# Side-chain swaps in a minibinder against a histone family DNA-binding protein

Target, histone family protein DNA-binding protein: MNKSDLSDELAKRAKITKKLANQVITLFTDIVREKVNDGEKVTIVGFGTFKAKYRKPKAVRNPRTEKRMVIPASRVPVFTVGKLFKEEVNNKFLHNQNELREQEKIE

Starting binder: SKEEEEKELMEFIDELVEKVMAAVGDKVEGKENLAKILRGLLMLVAGAGLENGKESVEEIKEELRKVAEKFKKMLENQ

Co-folded model of the target and the binder:
């Protein structure tokens, strides 16, 4: 599913045009990017949190040249999945495994 | 208090949503769902501002106005 397919789904559920749905999705992602760039977290309860994570500088040795190098500090955008979302995905998986086990017992 | 600030922002969000939807009139279909979408976007901005703790309530309100205005212009250009 790409952005165009997501826009179709949103348009159907919200009963709006695909064009407007696409614009809504764009505005949402722009807000998230802007806030994370400003050092803020964006939390959606039951879903997850968008934020930036600091990476320490790291001294390494280039295995090809044997020179010592420093990988500089960086900030990377990350998404941390919420507990409810993790539980939903795993509960669906466990349900399907239980149905397969029950089928084996009948057989 | 944080609870009082949250209540103030939620009331402000409700007022913004009402004003935007009234201003666009009958130009768009799905106004009820669009209002819910706008509320959700405004709640994300307010929540980020409150969680960050570096912005005043008035600074957060100004950000909310900017998002609401962008959303209104999107609807008016349909």
């Amino acid at each position: 599913m790409n952005k165009s397919d997501l826009s179709d789904e949103l348009a159907k559920r919200a009963k709006i045009t695909k064009k407007l749905a696409n614009q809504v999705i764009t505005l949402f992602t722009d807000i998230v990017r802007e806030k994370v760039n400003d050092g803020e977290k964006v939390t959606i309860v039951g879903f997850g949190t968008f934020k930036a994570k600091y990476r320490k500088p790291k001294a390494v040795r280039n295995p090809r040249t044997e020179k010592r190098m420093v990988i500089p500090a960086s900030r990377v955008p990350v998404f941390t999945v919420g507990k409810l979302f993790k539980e939903e995905v795993n509960n669906k998986f466990l349900h399907n495994q239980n149905e397969l086990r029950e089928q084996e017992k009948i057989e | 208090s944080k609870e009082e600030e949250e209540k103030e922002l939620m009331e402000f969000i409700d007022e913004l949503v009402e004003k935007v939807m009234a201003a666009v009139g009958d130009k768009v279909e799905g106004k009820e769902n669009l209002a819910k979408i706008l509320r959700g976007l405004l709640m994300l901005v307010a929540g980020a501002g409150l969680e960050n703790g570096k912005e005043s309530v008035e600074e957060i309100k100004e950000e909310l106005r900017k998002v609401a205005e962008k959303f209104k212009k999107m609807l008016e250009n349909q």

All structures and binding changes described here were computed, not measured experimentally.

## Trial 1: L41->V

The binder swap L41->V made predicted binding much weaker than the starting design's. L41, in helix 2, had rested against target L27 and F28, and the variant could not be placed reliably. The shorter valine probably fell short of this hydrophobic patch.

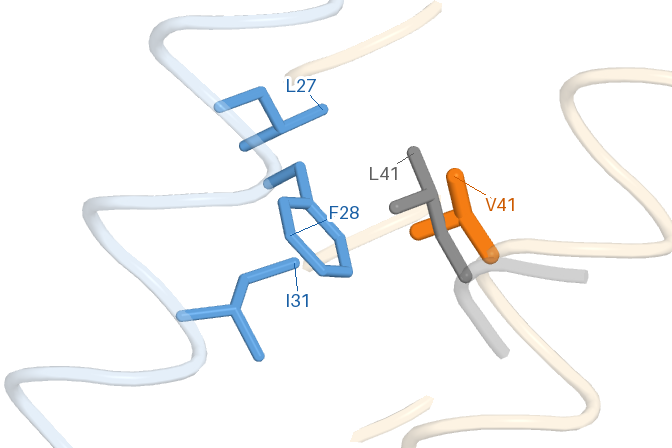
L41->V near target L27, F28 and I31, with the old side chain gray, the new one orange and target residues blue. These views use one predicted model apiece and draw its polar contacts as dashes; the discussion ignores those that don't recur across predictions.

## Trial 2: N33->G and E51->Y

Together, N33->G and E51->Y scored below the starting design. In binder helix 2, N33 had hydrogen-bonded to the backbone of target A14, and E51 to target T43. The variant's position was uncertain, and either swap could have been responsible.

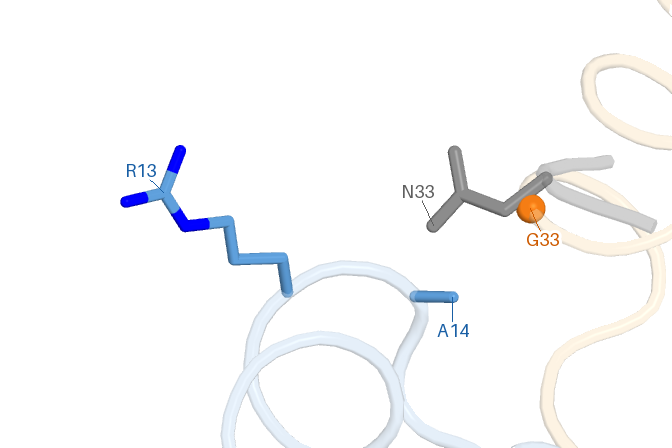
N33->G near target R13 and A14.

## Trial 3: G30->N

With G30->N, the modelled interface improved, and this variant became the running best. The binder's loop glycine had only grazed target A14, K15 and I16. Asparagine lay against K15 and hydrogen-bonded to its backbone, plausibly anchoring one loop to the other.

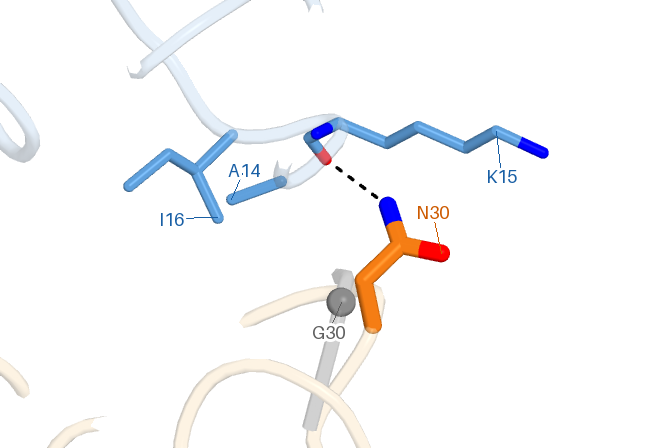
G30->N near target A14, K15 and I16.

## Trial 4: L44->H and N52->D

Combining L44->H with N52->D was predicted to be very harmful. In binder helix 2, L44 had nestled against target F28, V42 and I44, and N52 against target E40. No dependable complex emerged. Polar histidine may have suited the hydrophobic cluster poorly, or aspartate may have repelled E40.

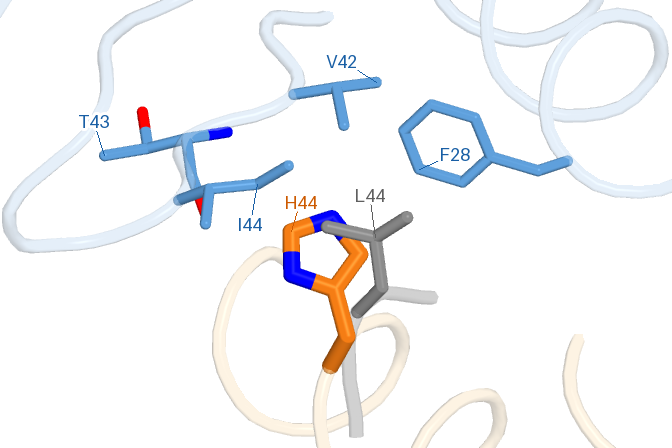
L44->H near target F28, V42, T43 and I44.

## Trial 5: L75->F

L75->F scored far below the running best. The leucine, in binder helix 3, had contacted target L20. The variant had no trustworthy placement, perhaps because a rigid ring was too bulky there.

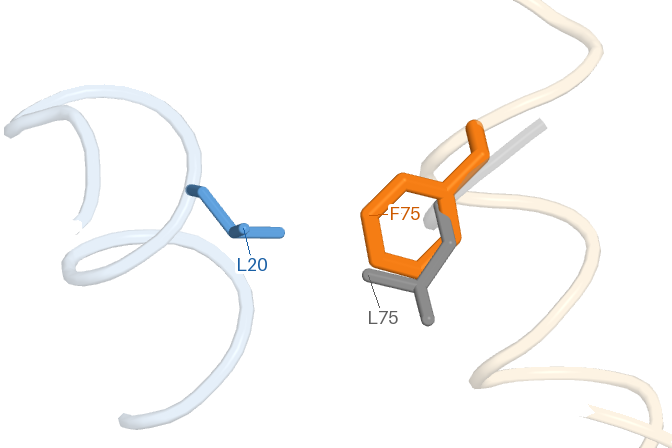
L75->F near target L20.

## Trial 6: F71->V

Predicted binding was weaker after F71->V. In binder helix 3, phenylalanine had leaned on target L27, which valine hardly reached. Binder L41 and M74 also lost L27, although Q78 gained a hydrogen bond to target T17. A large side chain seemed to support the packing around L27.

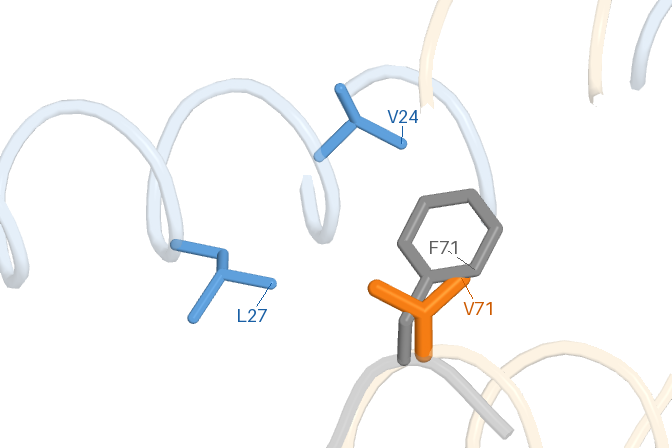
F71->V near target V24 and L27.

## Trial 7: N33->L

The modelled interface deteriorated sharply with N33->L, and the binder's location became unclear. Leucine resembles asparagine in size but cannot make its side-chain hydrogen bond to the target A14 backbone, a likely cause.

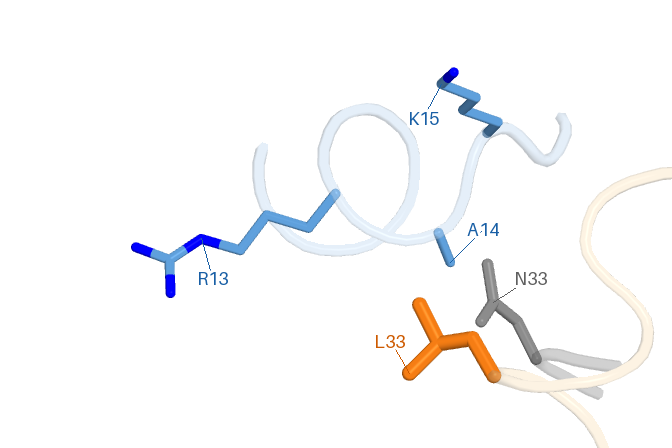
N33->L near target R13, A14 and K15.

## Trial 8: V67->L and F71->W

The pair V67->L and F71->W was predicted to be helpful and was carried forward. In binder helix 3, L67 kept valine's contact with target I31 and added L27, while W71 kept L27 and added V24. Binder I37 lost V24, and M74 lost V24 and L27. The larger side chains apparently covered this hydrophobic surface better, but neither was tested alone.

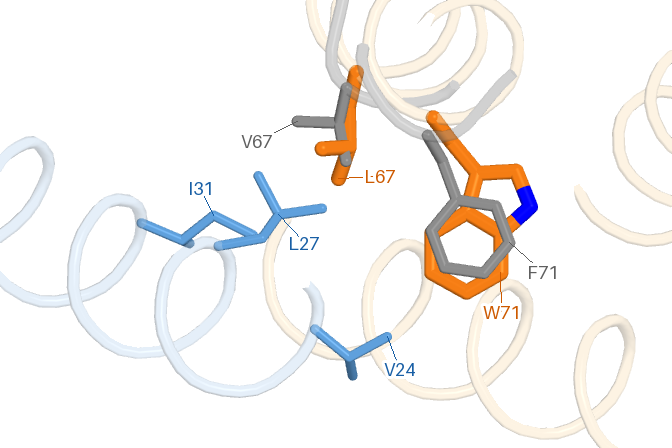
V67->L and F71->W near target V24, L27 and I31.

## Trial 9: L34->T

L34->T left predicted binding far weaker. L34, in binder helix 2, had sat against target I16 and L20. The variant found no reliable position, and the smaller, polar, beta-branched threonine was probably a poor replacement.

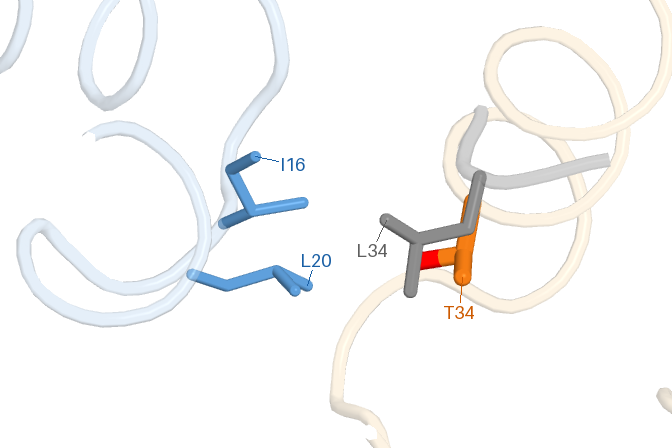
L34->T near target I16 and L20.

## Trial 10: Q78->M

Q78->M was predicted to be strongly harmful. The binder's terminal glutamine had touched target L20 and hydrogen-bonded to Q23. Methionine lacks the amide for that bond, which may explain why the complex became uncertain.

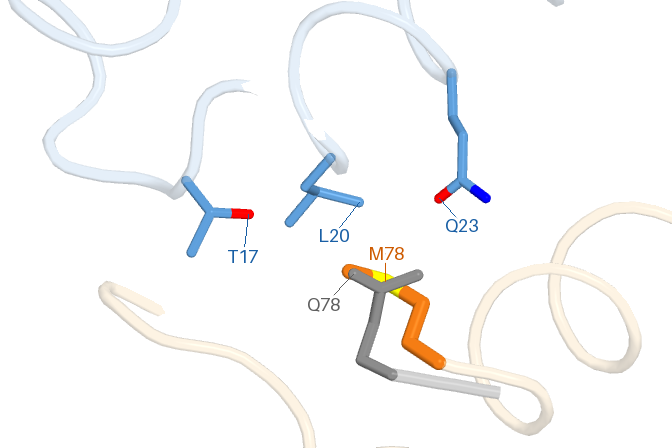
Q78->M near target T17, L20 and Q23.

## Trial 11: L34->I

The L34->I variant scored far below the running best. Isoleucine still met target I16 and L20. Binder M74 lost target L20 but regained L27, and I37 regained V24. These shifts did not explain so large a drop. Like threonine, isoleucine branches near the backbone, suggesting that leucine's shape mattered.

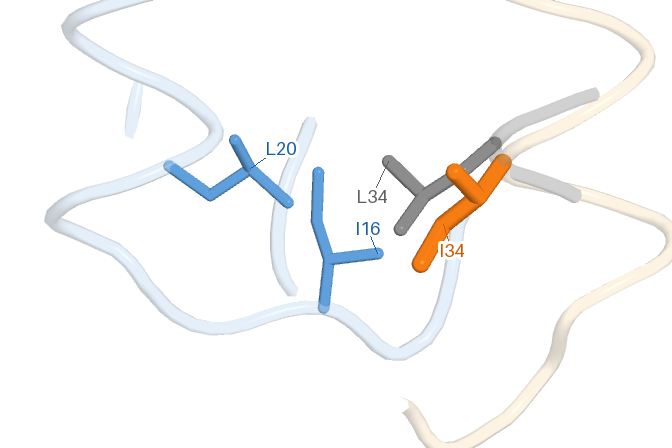
L34->I near target I16 and L20.

## Trial 12: E55->D

E55->D was predicted to be harmless, scoring about level with the running best, and was not kept. Either acid in this binder loop lay near target E40, so the like-charge pairing remained.

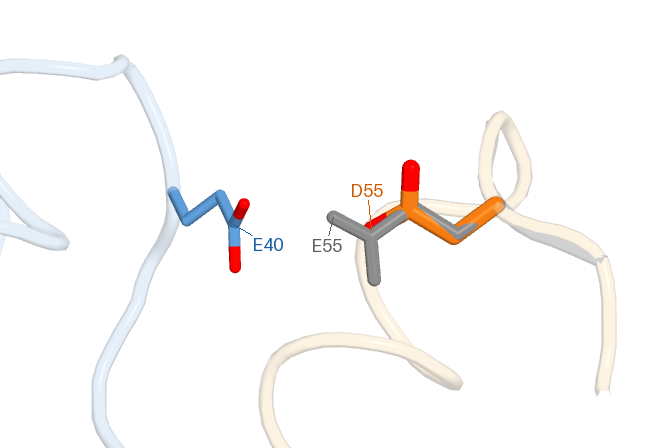
E55->D near target E40.

## Trial 13: E51->K and K70->F

With E51->K and K70->F, the modelled interface deteriorated greatly. Binder E51 had hydrogen-bonded to target T43, and K70, in helix 3, had lain along target L27. The variant could not be positioned with confidence. A new lysine might have repelled target K41, or phenylalanine might have crowded L27.

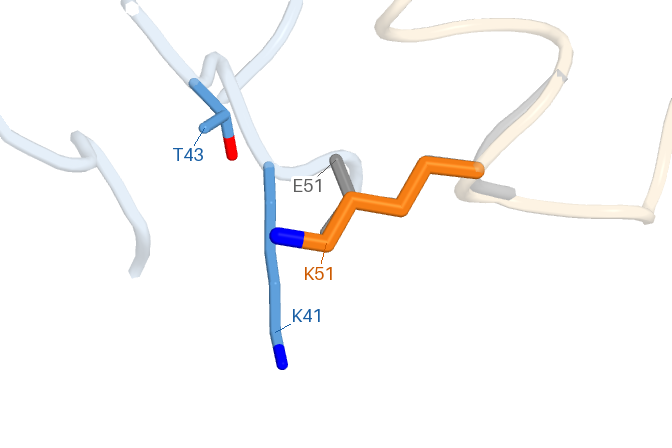
E51->K near target K41 and T43, with the variant laid onto the earlier design's pose.

## Trial 14: N33->G

On its own, N33->G made predicted binding much weaker. Glycine held no lasting target contact. Binder N30 moved its hydrogen bond from the backbone of target K15 to that of A14, while L41 and W71 lost target L27. As with leucine at this position, removing the amide seemed to unsettle the interface.

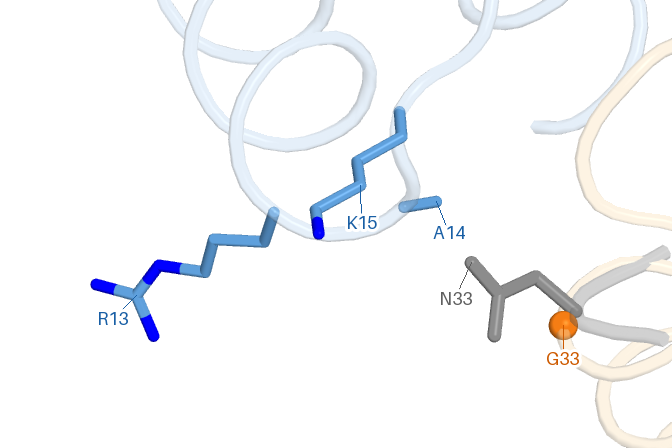
N33->G near target R13, A14 and K15.

## Trial 15: E29->Y and L67->Y

E29->Y with L67->Y scored far below the running best. Binder loop residue E29 had only brushed target I16, whereas L67 had pressed against target L27 and I31. No credible placement resulted. Tyrosine may have overfilled position 67, but the two effects were not separated.

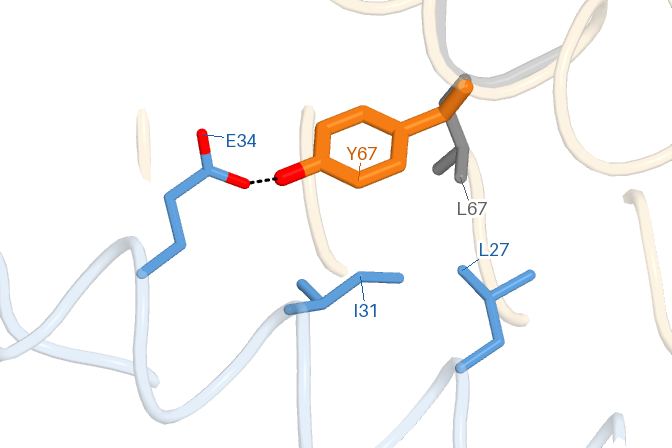
L67->Y near target L27, I31 and E34.

## Trial 16: E55->K

Predicted binding was stronger with E55->K, which joined the running best. Lysine replaced the like-charge pairing with a salt bridge to target E40, although it lay near the positive target K35. Binder N52 gained a hydrogen bond to E40, and E51 a contact with target K41. Since aspartate had changed little, charge reversal was the likely benefit.

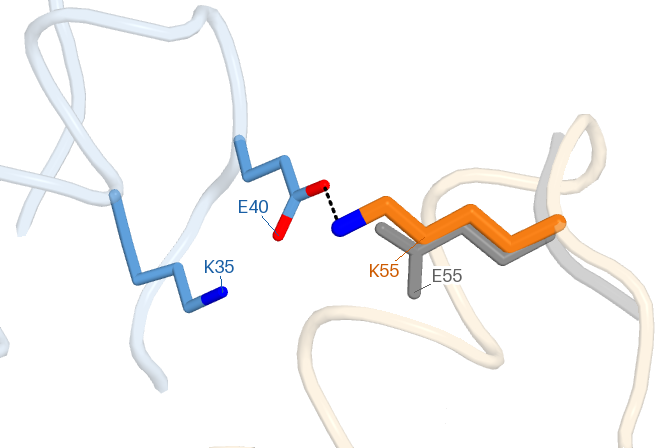
E55->K near target K35 and E40.

## Trial 17: V28->D

The modelled interface deteriorated with V28->D. The binder's loop valine had only skimmed target L20, and aspartate made no persistent contact. Binder L34 lost target L20 and W71 lost L27, while M74 gained L27. The effect was probably indirect, with the charge disturbing nearby hydrophobic packing.

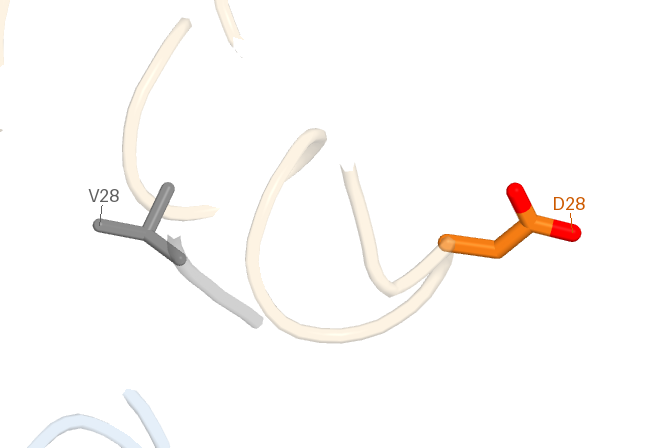
V28->D, with the old binder laid onto the new pose and no target residue close enough to be drawn.

## Trial 18: I37->L and L75->G

The combination of I37->L and L75->G was predicted to be severely harmful. I37, in binder helix 2, had made marginal contact with target A14 and V24, and L75 had rested on target L20. The variant's placement was unreliable. Glycine would remove that packing and could loosen helix 3, though neither swap was isolated.

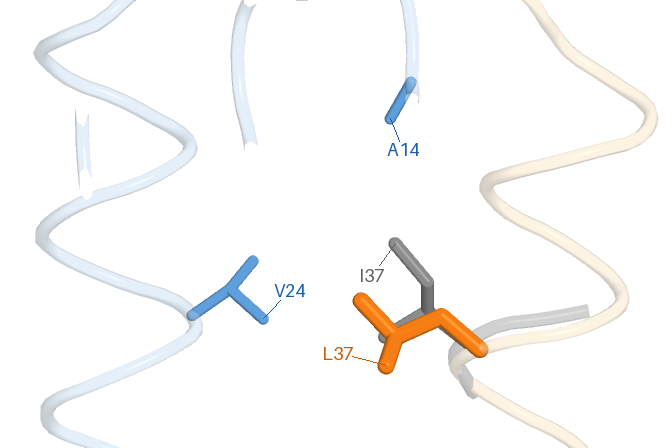
I37->L near target A14 and V24, with the variant laid onto the earlier design's pose.

## What the predictions favored

The best design carried G30->N, E55->K, V67->L and F71->W. It scored far above the starting design, and its interface was predicted with confidence.

Final binder: SKEEEEKELMEFIDELVEKVMAAVGDKVENKENLAKILRGLLMLVAGAGLENGKKSVEEIKEELRKLAEKWKKMLENQ

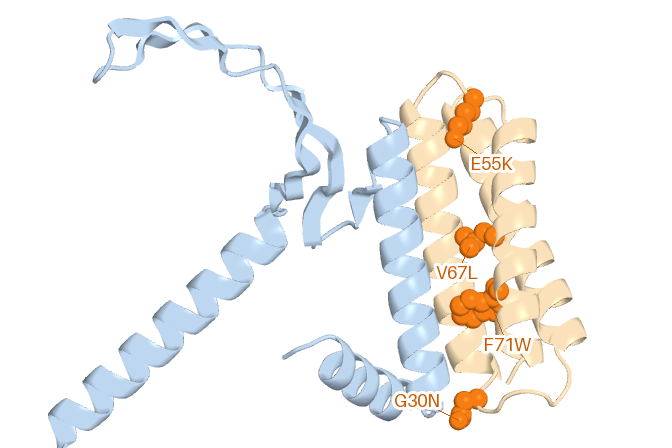
The final complex, with the target pale blue, the binder pale orange and side chains that differ from the start as orange spheres.

The predictions favored closely fitted hydrophobic side chains at the center. Binder L34 met target I16 and L20, L75 met L20, L41 met L27, F28 and I31, and L44 met F28, V42 and I44. The larger pair L67 and W71 covered target V24, L27 and I31.

Around this core, they favored amides: binder N30 and N33 for the backbone of target K15 and A14, and Q78 for target Q23. Complementary charge suited the other end, where binder K55 paired with target E40 and E63 with target K35, although E63 was never varied.

The predictions argued against beta-branched residues at binder positions 34, 41 and 71, phenylalanine at 75, aspartate at 28, and losing the amide at 33 or 78. Evidence against other swaps at 29, 37, 44, 51, 52, 67 and 70 was less direct, because they were tested only in pairs.